Sequence changes in a minibinder against an Amphi-Trp domain-containing protein

The target is an Amphi-Trp domain-containing protein.

Target sequence: MTHADSGPAGGEDRRDAALDAIPPIERVVSDGRLRITRRFHGLTLEQAVRYLEHLGGERRDERTVEGAGWRARLTTSKAAVGPSYRLTEVTVTWTGEEAVVDPLVRRFQRKAFRAPG

Starting binder sequence: SRQERLYKRAYRKIQRLTQELFSIVREAKNGEGGFDKIMRKLDRLLRKLDELIEDIEKNAAKSPRFDKLLKILRFNKRYRRDFKEQYYELFGQ

This is the structural model for those sequences.
């Protein structure tokens, strides 16, 4: 499974210089530890925390959830999607053991995909 | 004026493209349309977004209101790209 956008979609995105100013989705492995960052549109901070708690996490502060072998840090923003519409965007960065984090992120993605909005 | 007509046309087109994006997302989340159809709709939407961006960049006078429309279009492209990647990861074969 690949998270890299290096094929034809990567070629198409080079025409969008302003899009390149936004940090990319990343997956980095170093010394058996994995860091994954993903953006979720239409999801609130509290929904994201609830999903992480359902997956075995405990909230440590407003923006941090930790579980066995993993940690998630969350940031949120709002962006205009239409002239009179704004949408919440949650960015989650997981760190931890690769064997723990990979399946956790996939489970979170499934929960977030089925969320309203 | 020509600039006012361009702005109004771009504004209405952004509204339509945003609704198209949300419709595709809703269709995909509901399990409708099939994988290939959803992917084709996302690809067509990118072309429409790019065409409108190019139209504004080529024809609009520099102004804060046109800059705002371009920012909205760039966000729609990012949302579309992020959604396409997630959809492919979950349902691609």
């Amino acid at each position: 499974m690949t998270h890299a956008d290096s094929g034809p979609a990567g070629g198409e995105d080079r025409r969008d210089a302003a899009l390149d100013a936004i940090p990319p989705i990343e997956r980095v492995v170093s010394d058996g530890r994995l860091r994954i960052t993903r953006r979720f549109h239409g999801l609130t901070l509290e929904q994201a925390v609830r999903y992480l708690e359902h997956l075995g996490g405990e909230r440590r502060d407003e923006r941090t959830v930790e579980g066995a072998g993993w940690r998630a840090r969350l940031t949120t923003s709002k962006a205009a999607v239409g002239p009179s519409y704004r949408l919440t965007e949650v960015t989650v960065t997981w760190t931890g053991e690769e064997a723990v984090v990979d399946p956790l992120v996939r489970r979170f993605q499934r929960k977030a995909f089925r969320a309203p909005g | 004026s020509r600039q006012e007509r361009l702005y109004k046309r771009a504004y209405r087109k952004i509204q339509r493209l945003t609704q198209e994006l949300f419709s595709i997302v809703r269709e995909a989340k509901n399990g409708e349309g099939g994988f290939d159809k959803i992917m084709r709709k996302l690809d067509r939407l990118l072309r429409k977004l790019d065409e409108l961006i190019e139209d504004i960049e080529k024809n609009a006078a520099k102004s804060p209101r046109f800059d705002k429309l371009l920012k909205i279009l760039r966000f729609n492209k990012r949302y579309r790209r992020d959604f396409k990647e997630q959809y492919y990861e979950l349902f691609g074969q």

All structures and outcomes below are computed predictions rather than measurements, and real binding may differ.

The K29->H + K77->R variant is predicted to be a worse binder than the starting design, which remains the incumbent. In binder helix 1, K29 lies against target F113 and hydrogen bonds to the backbone of target A115 and G117. The shorter histidine stays on F113 and bonds to that residue's backbone instead. In helix 3, arginine loses the salt bridge that K77 makes with target D16. The pose also shifts, and neither change can be blamed alone.

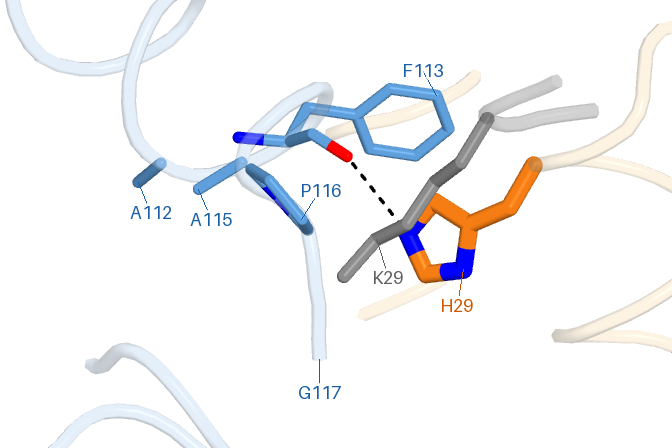
K29->H, with the old side chain in gray, the new one in orange, and target residues including F113, A115 and G117 in blue. In every panel, a dashed line is a polar contact in that particular model; the description keeps to bonds found in a majority of the models.

K29->R + F75->A, compared with the incumbent, is predicted to enhance affinity. Binder R29 rests on target F113 and hydrogen bonds to the backbone of F113 and A115. In helix 3, F75 packs against target H41, A79 and V81, whereas alanine only grazes the A79 to V81 stretch. The binder repositions and its T18 meets target G82, so removing the ring may let it settle against this strand, although the arginine could also be responsible. Both changes are carried forward.

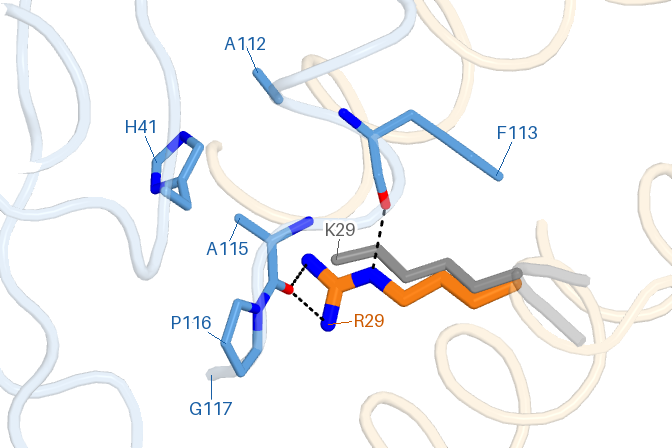
K29->R beside target F113, A115 and G117.

With Q86->N, the resulting design is modelled as a tighter binder than the incumbent. Binder Q86, in helix 3, hydrogen bonds to the backbone of target R39 and touches F40. Asparagine bonds to Q109 on a target helix instead, which suggests that an amide held one methylene closer to the binder backbone suits this site. The change is kept.

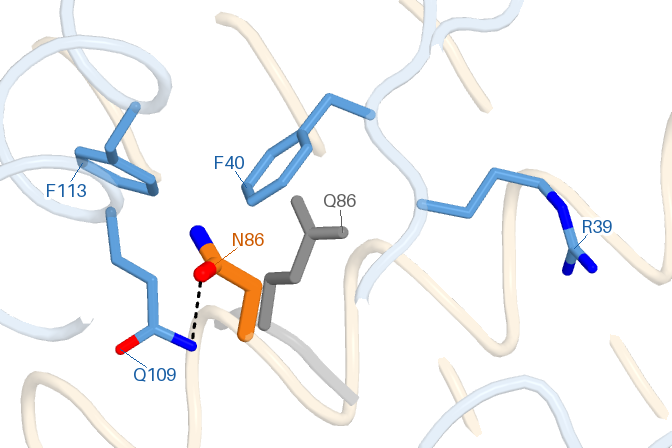
Q86->N among target R39, F40, Q109 and F113.

Against the incumbent, R74->A + N76->L is predicted to give a far poorer binder. Binder R74 has no stable partner, and alanine merely brushes target L19. Leucine cannot reproduce the hydrogen bond from binder N76 to the backbone of target V81, and binder T18 and A75 also lose interactions with V81. A bulky nonpolar group beside polar strand backbone is a plausible cause, though it is not tested alone.

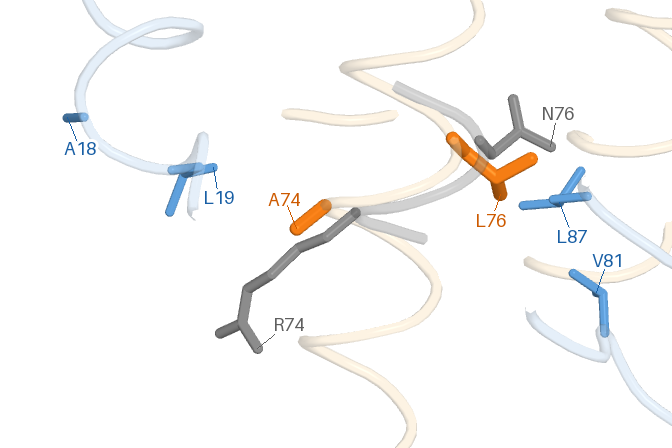
R74->A + N76->L with target A18, L19, V81 and L87.

Benchmarked against the incumbent, Q15->E + N76->G ranks about equally for predicted binding and is not adopted. Binder residue 15 lies against target P83 as either glutamine or glutamate. Glycine gives up the hydrogen bond to target V81, so that bond appears dispensable, and its loss alone probably does not explain the preceding result.

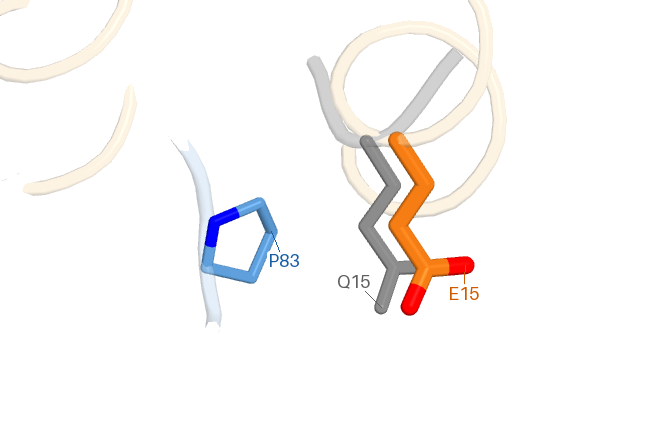
Q15->E next to target P83.

If N76->Q + E85->Q is made, binding is expected to be better. The longer Q76 keeps the backbone hydrogen bond to target V81 and also packs against that residue. Binder Q85 stays on target I25 and adds contact with R38. These gains apparently outweigh the loss of binder Q15's contact with target P83 and T18's hydrogen bond to V81, but the credit cannot be divided. This design becomes the incumbent.

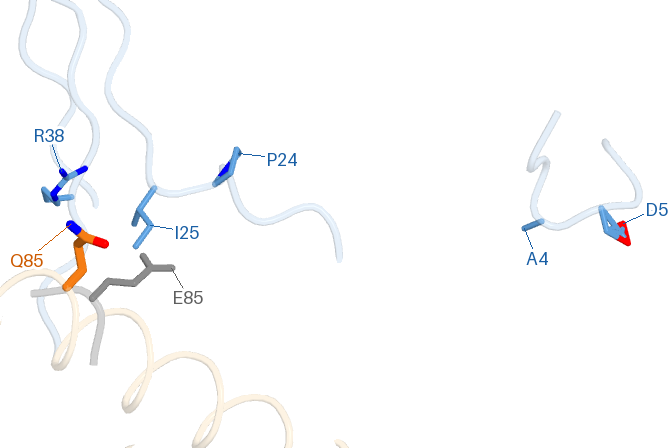
E85->Q with target residues including D5, I25 and R38.

The K71->N + R81->K variant looks, in the model, neither better nor worse than the incumbent, which stays. Binder residue 71 only skims target A80 in either form. Lysine at 81 loses the arginine's packing on target I25 but also its closeness to the positively charged target R39, and the effects may cancel.

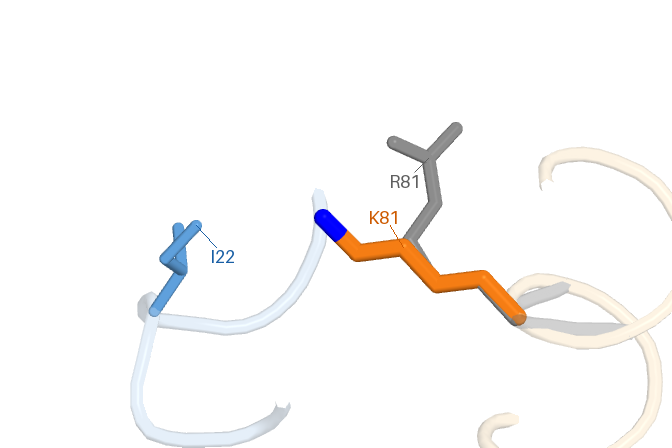
R81->K near target I22, with the old binder superimposed on the new pose.

R81->K alone is likewise predicted to preserve affinity, and is not retained. The contact with target I25 and the like-charge approach to target R39 again disappear together, supporting the view that binder R81 offers little net advantage over lysine.

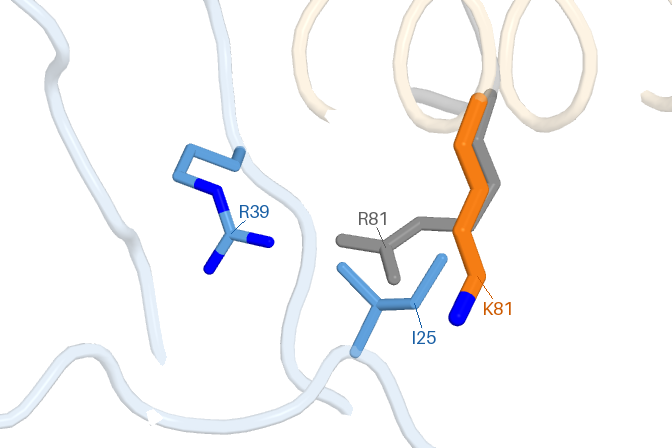
R81->K with target I25 and R39.

The next design carries Q19->K + L52->R and is computed to bind about as tightly as the incumbent. Binder Q19 makes only glancing contact with target Y85, and lysine finds no lasting partner. Position 52, in helix 2, does not engage the target before or after. Neither change is kept.

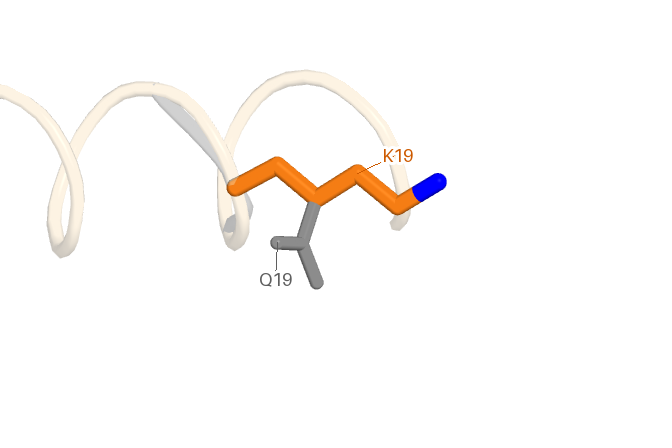
Q19->K, with the old binder overlaid on the new pose and no target residue near enough to draw.

Against the incumbent, F22->D + I72->H is predicted to leave a much poorer binder. F22, in binder helix 1, covers a hydrophobic patch formed by target V81, Y85 and L87, while aspartate offers only a hydrogen bond to Y85. Binder I72 lies along target A80, V81 and G82, and histidine exchanges V81 for P83 as the pose moves. Both changes strip nonpolar packing from V81, which probably accounts for the large loss.

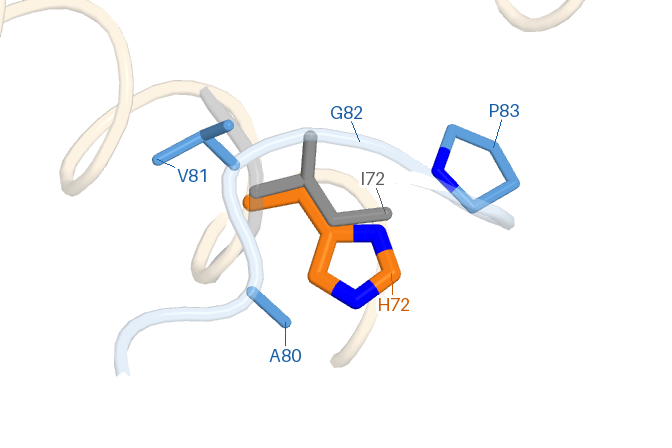
I72->H along target A80, V81, G82 and P83.

The K68->R variant ranks level with the incumbent for predicted binding and is set aside. Binder K68 has no persistent contact, whereas arginine hydrogen bonds to the backbone of target P83. A bond from a flexible side chain may barely repay the cost of ordering it and displacing water.

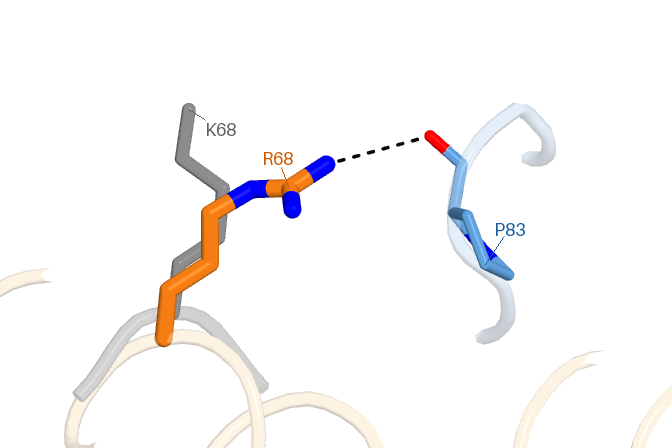
K68->R beside target P83.

If K13->E + N86->Q is made, binding is expected to be poorer. Binder position 13 has no stable target contact with either residue. In the current incumbent, N86 touches target F40 and hydrogen bonds to both the R39 backbone and Q109. Glutamine keeps the strand contacts but loses Q109, making it the likelier cause.

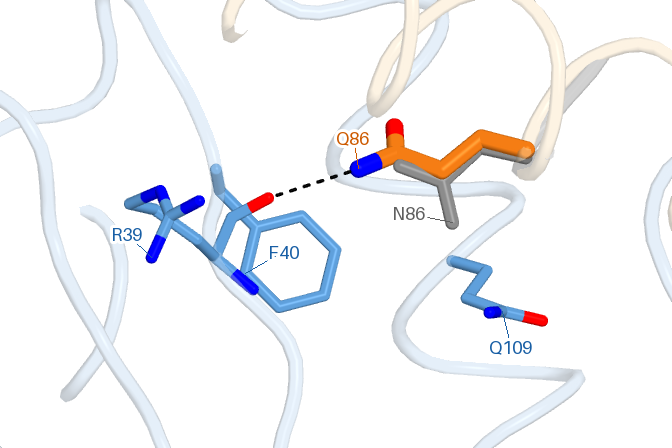
N86->Q with target R39, F40 and Q109, the old binder overlaid on the new pose.

The N86->Q variant on its own also looks like a worse binder in the prediction. The bond to target Q109 is lost again, the pose shifts, and binder R78, D82 and Q85 lose packing on target I22, R39 and R38, respectively. The extra methylene is thus enough to lower modelled affinity, perhaps by disturbing how helix 3 is seated. N86 stays.

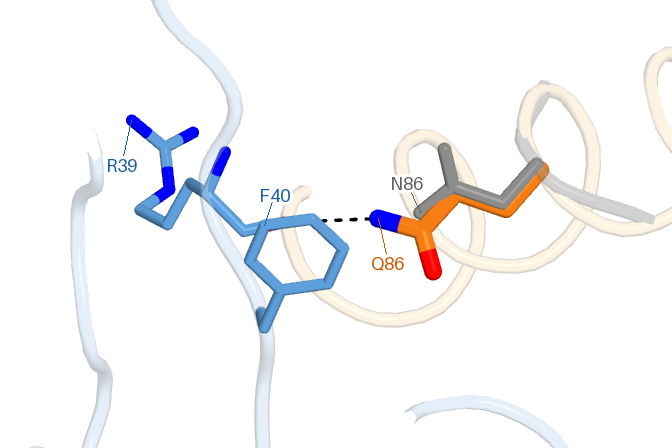
N86->Q with target R39 and F40, the old binder superimposed on the new pose.

K37->E, compared with the incumbent, is predicted to preserve affinity. Neither residue at this helix 2 position holds on to the target. A salt bridge appears elsewhere, between binder R80 and target D13, without evident benefit, and the change is dropped.

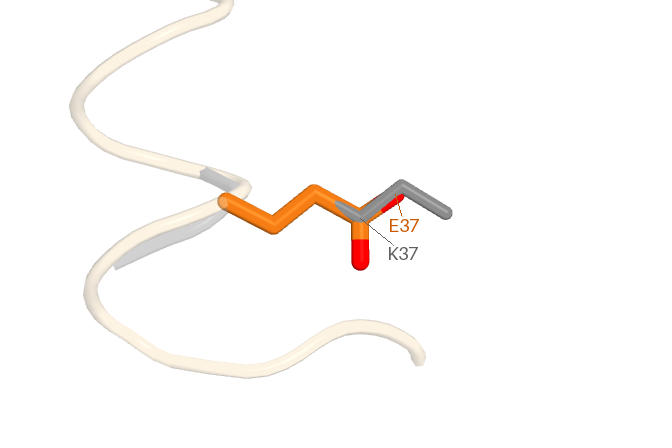
K37->E, with the old binder laid over the new pose and no target residue within drawing range.

With Q76->N + E89->D, the design is modelled to bind as tightly as the incumbent, which is retained. Binder N76 keeps the backbone bond to target V81 without the packing, and binder T18 regains its own bond there. Binder E89 forms salt bridges with target R38 and R106 and a hydrogen bond with Q109. The shorter aspartate loses R106 but holds R38 and Q109, which may be sufficient.

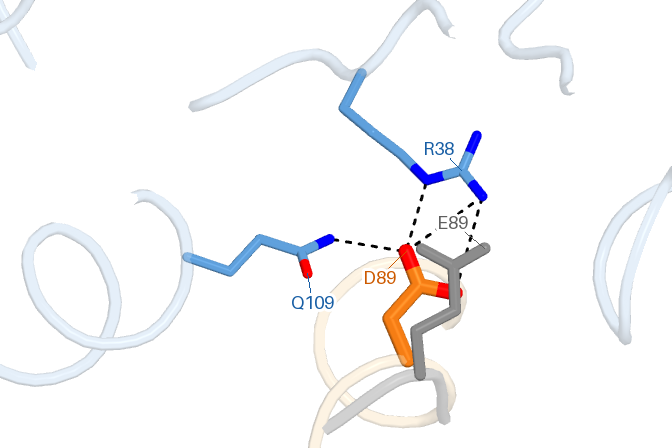
E89->D with target R38 and Q109.

Against the incumbent, R29->L + F83->L is predicted to weaken binding. Both binder leucines still touch target F113, but L29 cannot make the arginine's hydrogen bond to the F113 backbone, and L83 offers no aromatic ring. Either loss could explain the result.

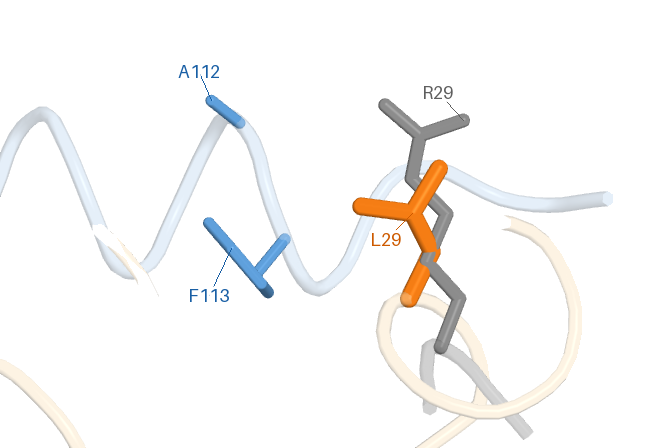
R29->L near target A112 and F113, with the old binder overlaid on the new pose.

Benchmarked against the incumbent, E89->T ranks lower for predicted binding. The binder's threonine touches target Q109 and makes a backbone hydrogen bond to target R106, but the salt bridges to R38 and R106 and the hydrogen bond to Q109 are gone. Given the tolerance of aspartate, a carboxylate seems to matter more than side chain length at this basic patch.

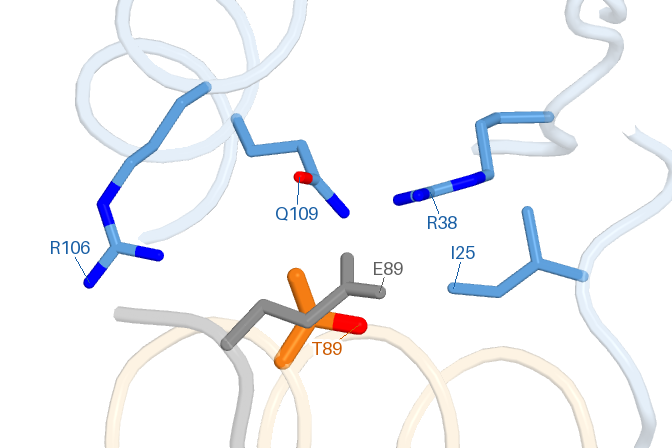
E89->T among target I25, R38, R106 and Q109.

If R29->S + Q76->F is made, binding is expected to be far poorer. Binder S29 scarcely reaches target F113, giving up both packing and the backbone bond. Binder F76 loses target V81 and only grazes A80, while binder I72 comes away from A80 and V81, and F22 from target L87. This resembles the design containing L76 and suggests that large nonpolar residues fit badly here, although the serine may share the blame.

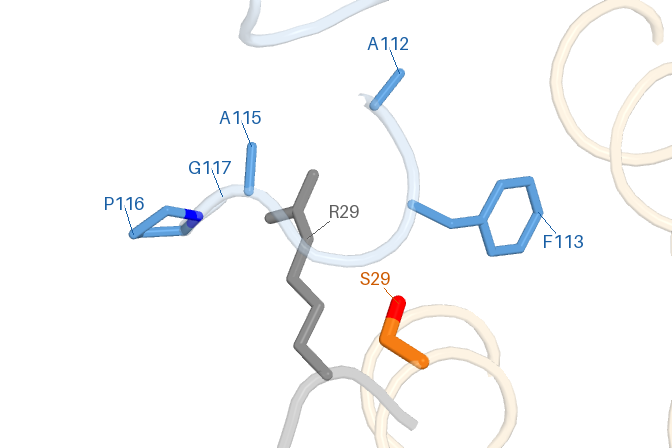
R29->S with target residues including F113, A115 and G117.

The best design overall is the one formed by K29->R + F75->A + N76->Q + E85->Q + Q86->N. It is predicted to bind far better than the starting design, and its interface is modelled with confidence.

Final binder sequence: SRQERLYKRAYRKIQRLTQELFSIVREARNGEGGFDKIMRKLDRLLRKLDELIEDIEKNAAKSPRFDKLLKILRAQKRYRRDFKQNYYELFGQ

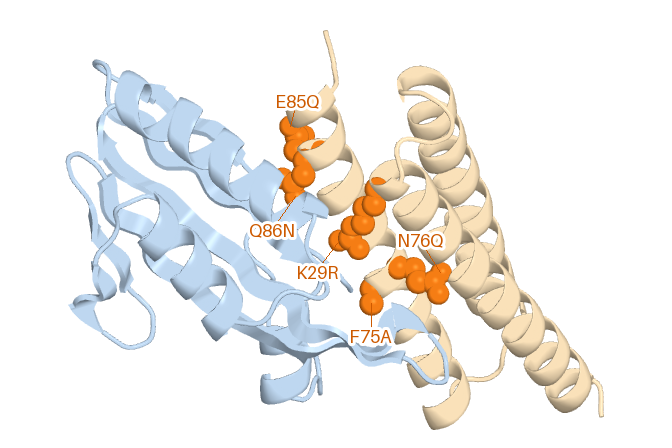
The final complex, with the target in pale blue, the binder in pale orange and the side chains that differ from the start as orange spheres.

The predictions favor nonpolar cover for the target segment from A80 to L87. Binder F22 and I72 pack around target V81, with a small A75 beside them, while binder Y11 and I14 meet target P83 and binder Y79 meets target H41 and L87. At binder position 76, an amide that can bond to the strand backbone fits, and glycine appears tolerated. Target F113 is surrounded by binder F83, Y87, L90 and F91, together with a long, basic residue at 29 that reaches the target backbone.

Between these patches, the favored contacts are polar: binder D82 with target R39 and H41, the short amide of binder N86 with target Q109, and an acid at binder 89 with target R38. The predictions argue directly against glutamine at 86 and threonine at 89. On the weaker evidence of paired changes, they also disfavor polar replacements for F22 and I72, bulky hydrophobic residues at 76, and shorter, uncharged residues at 29.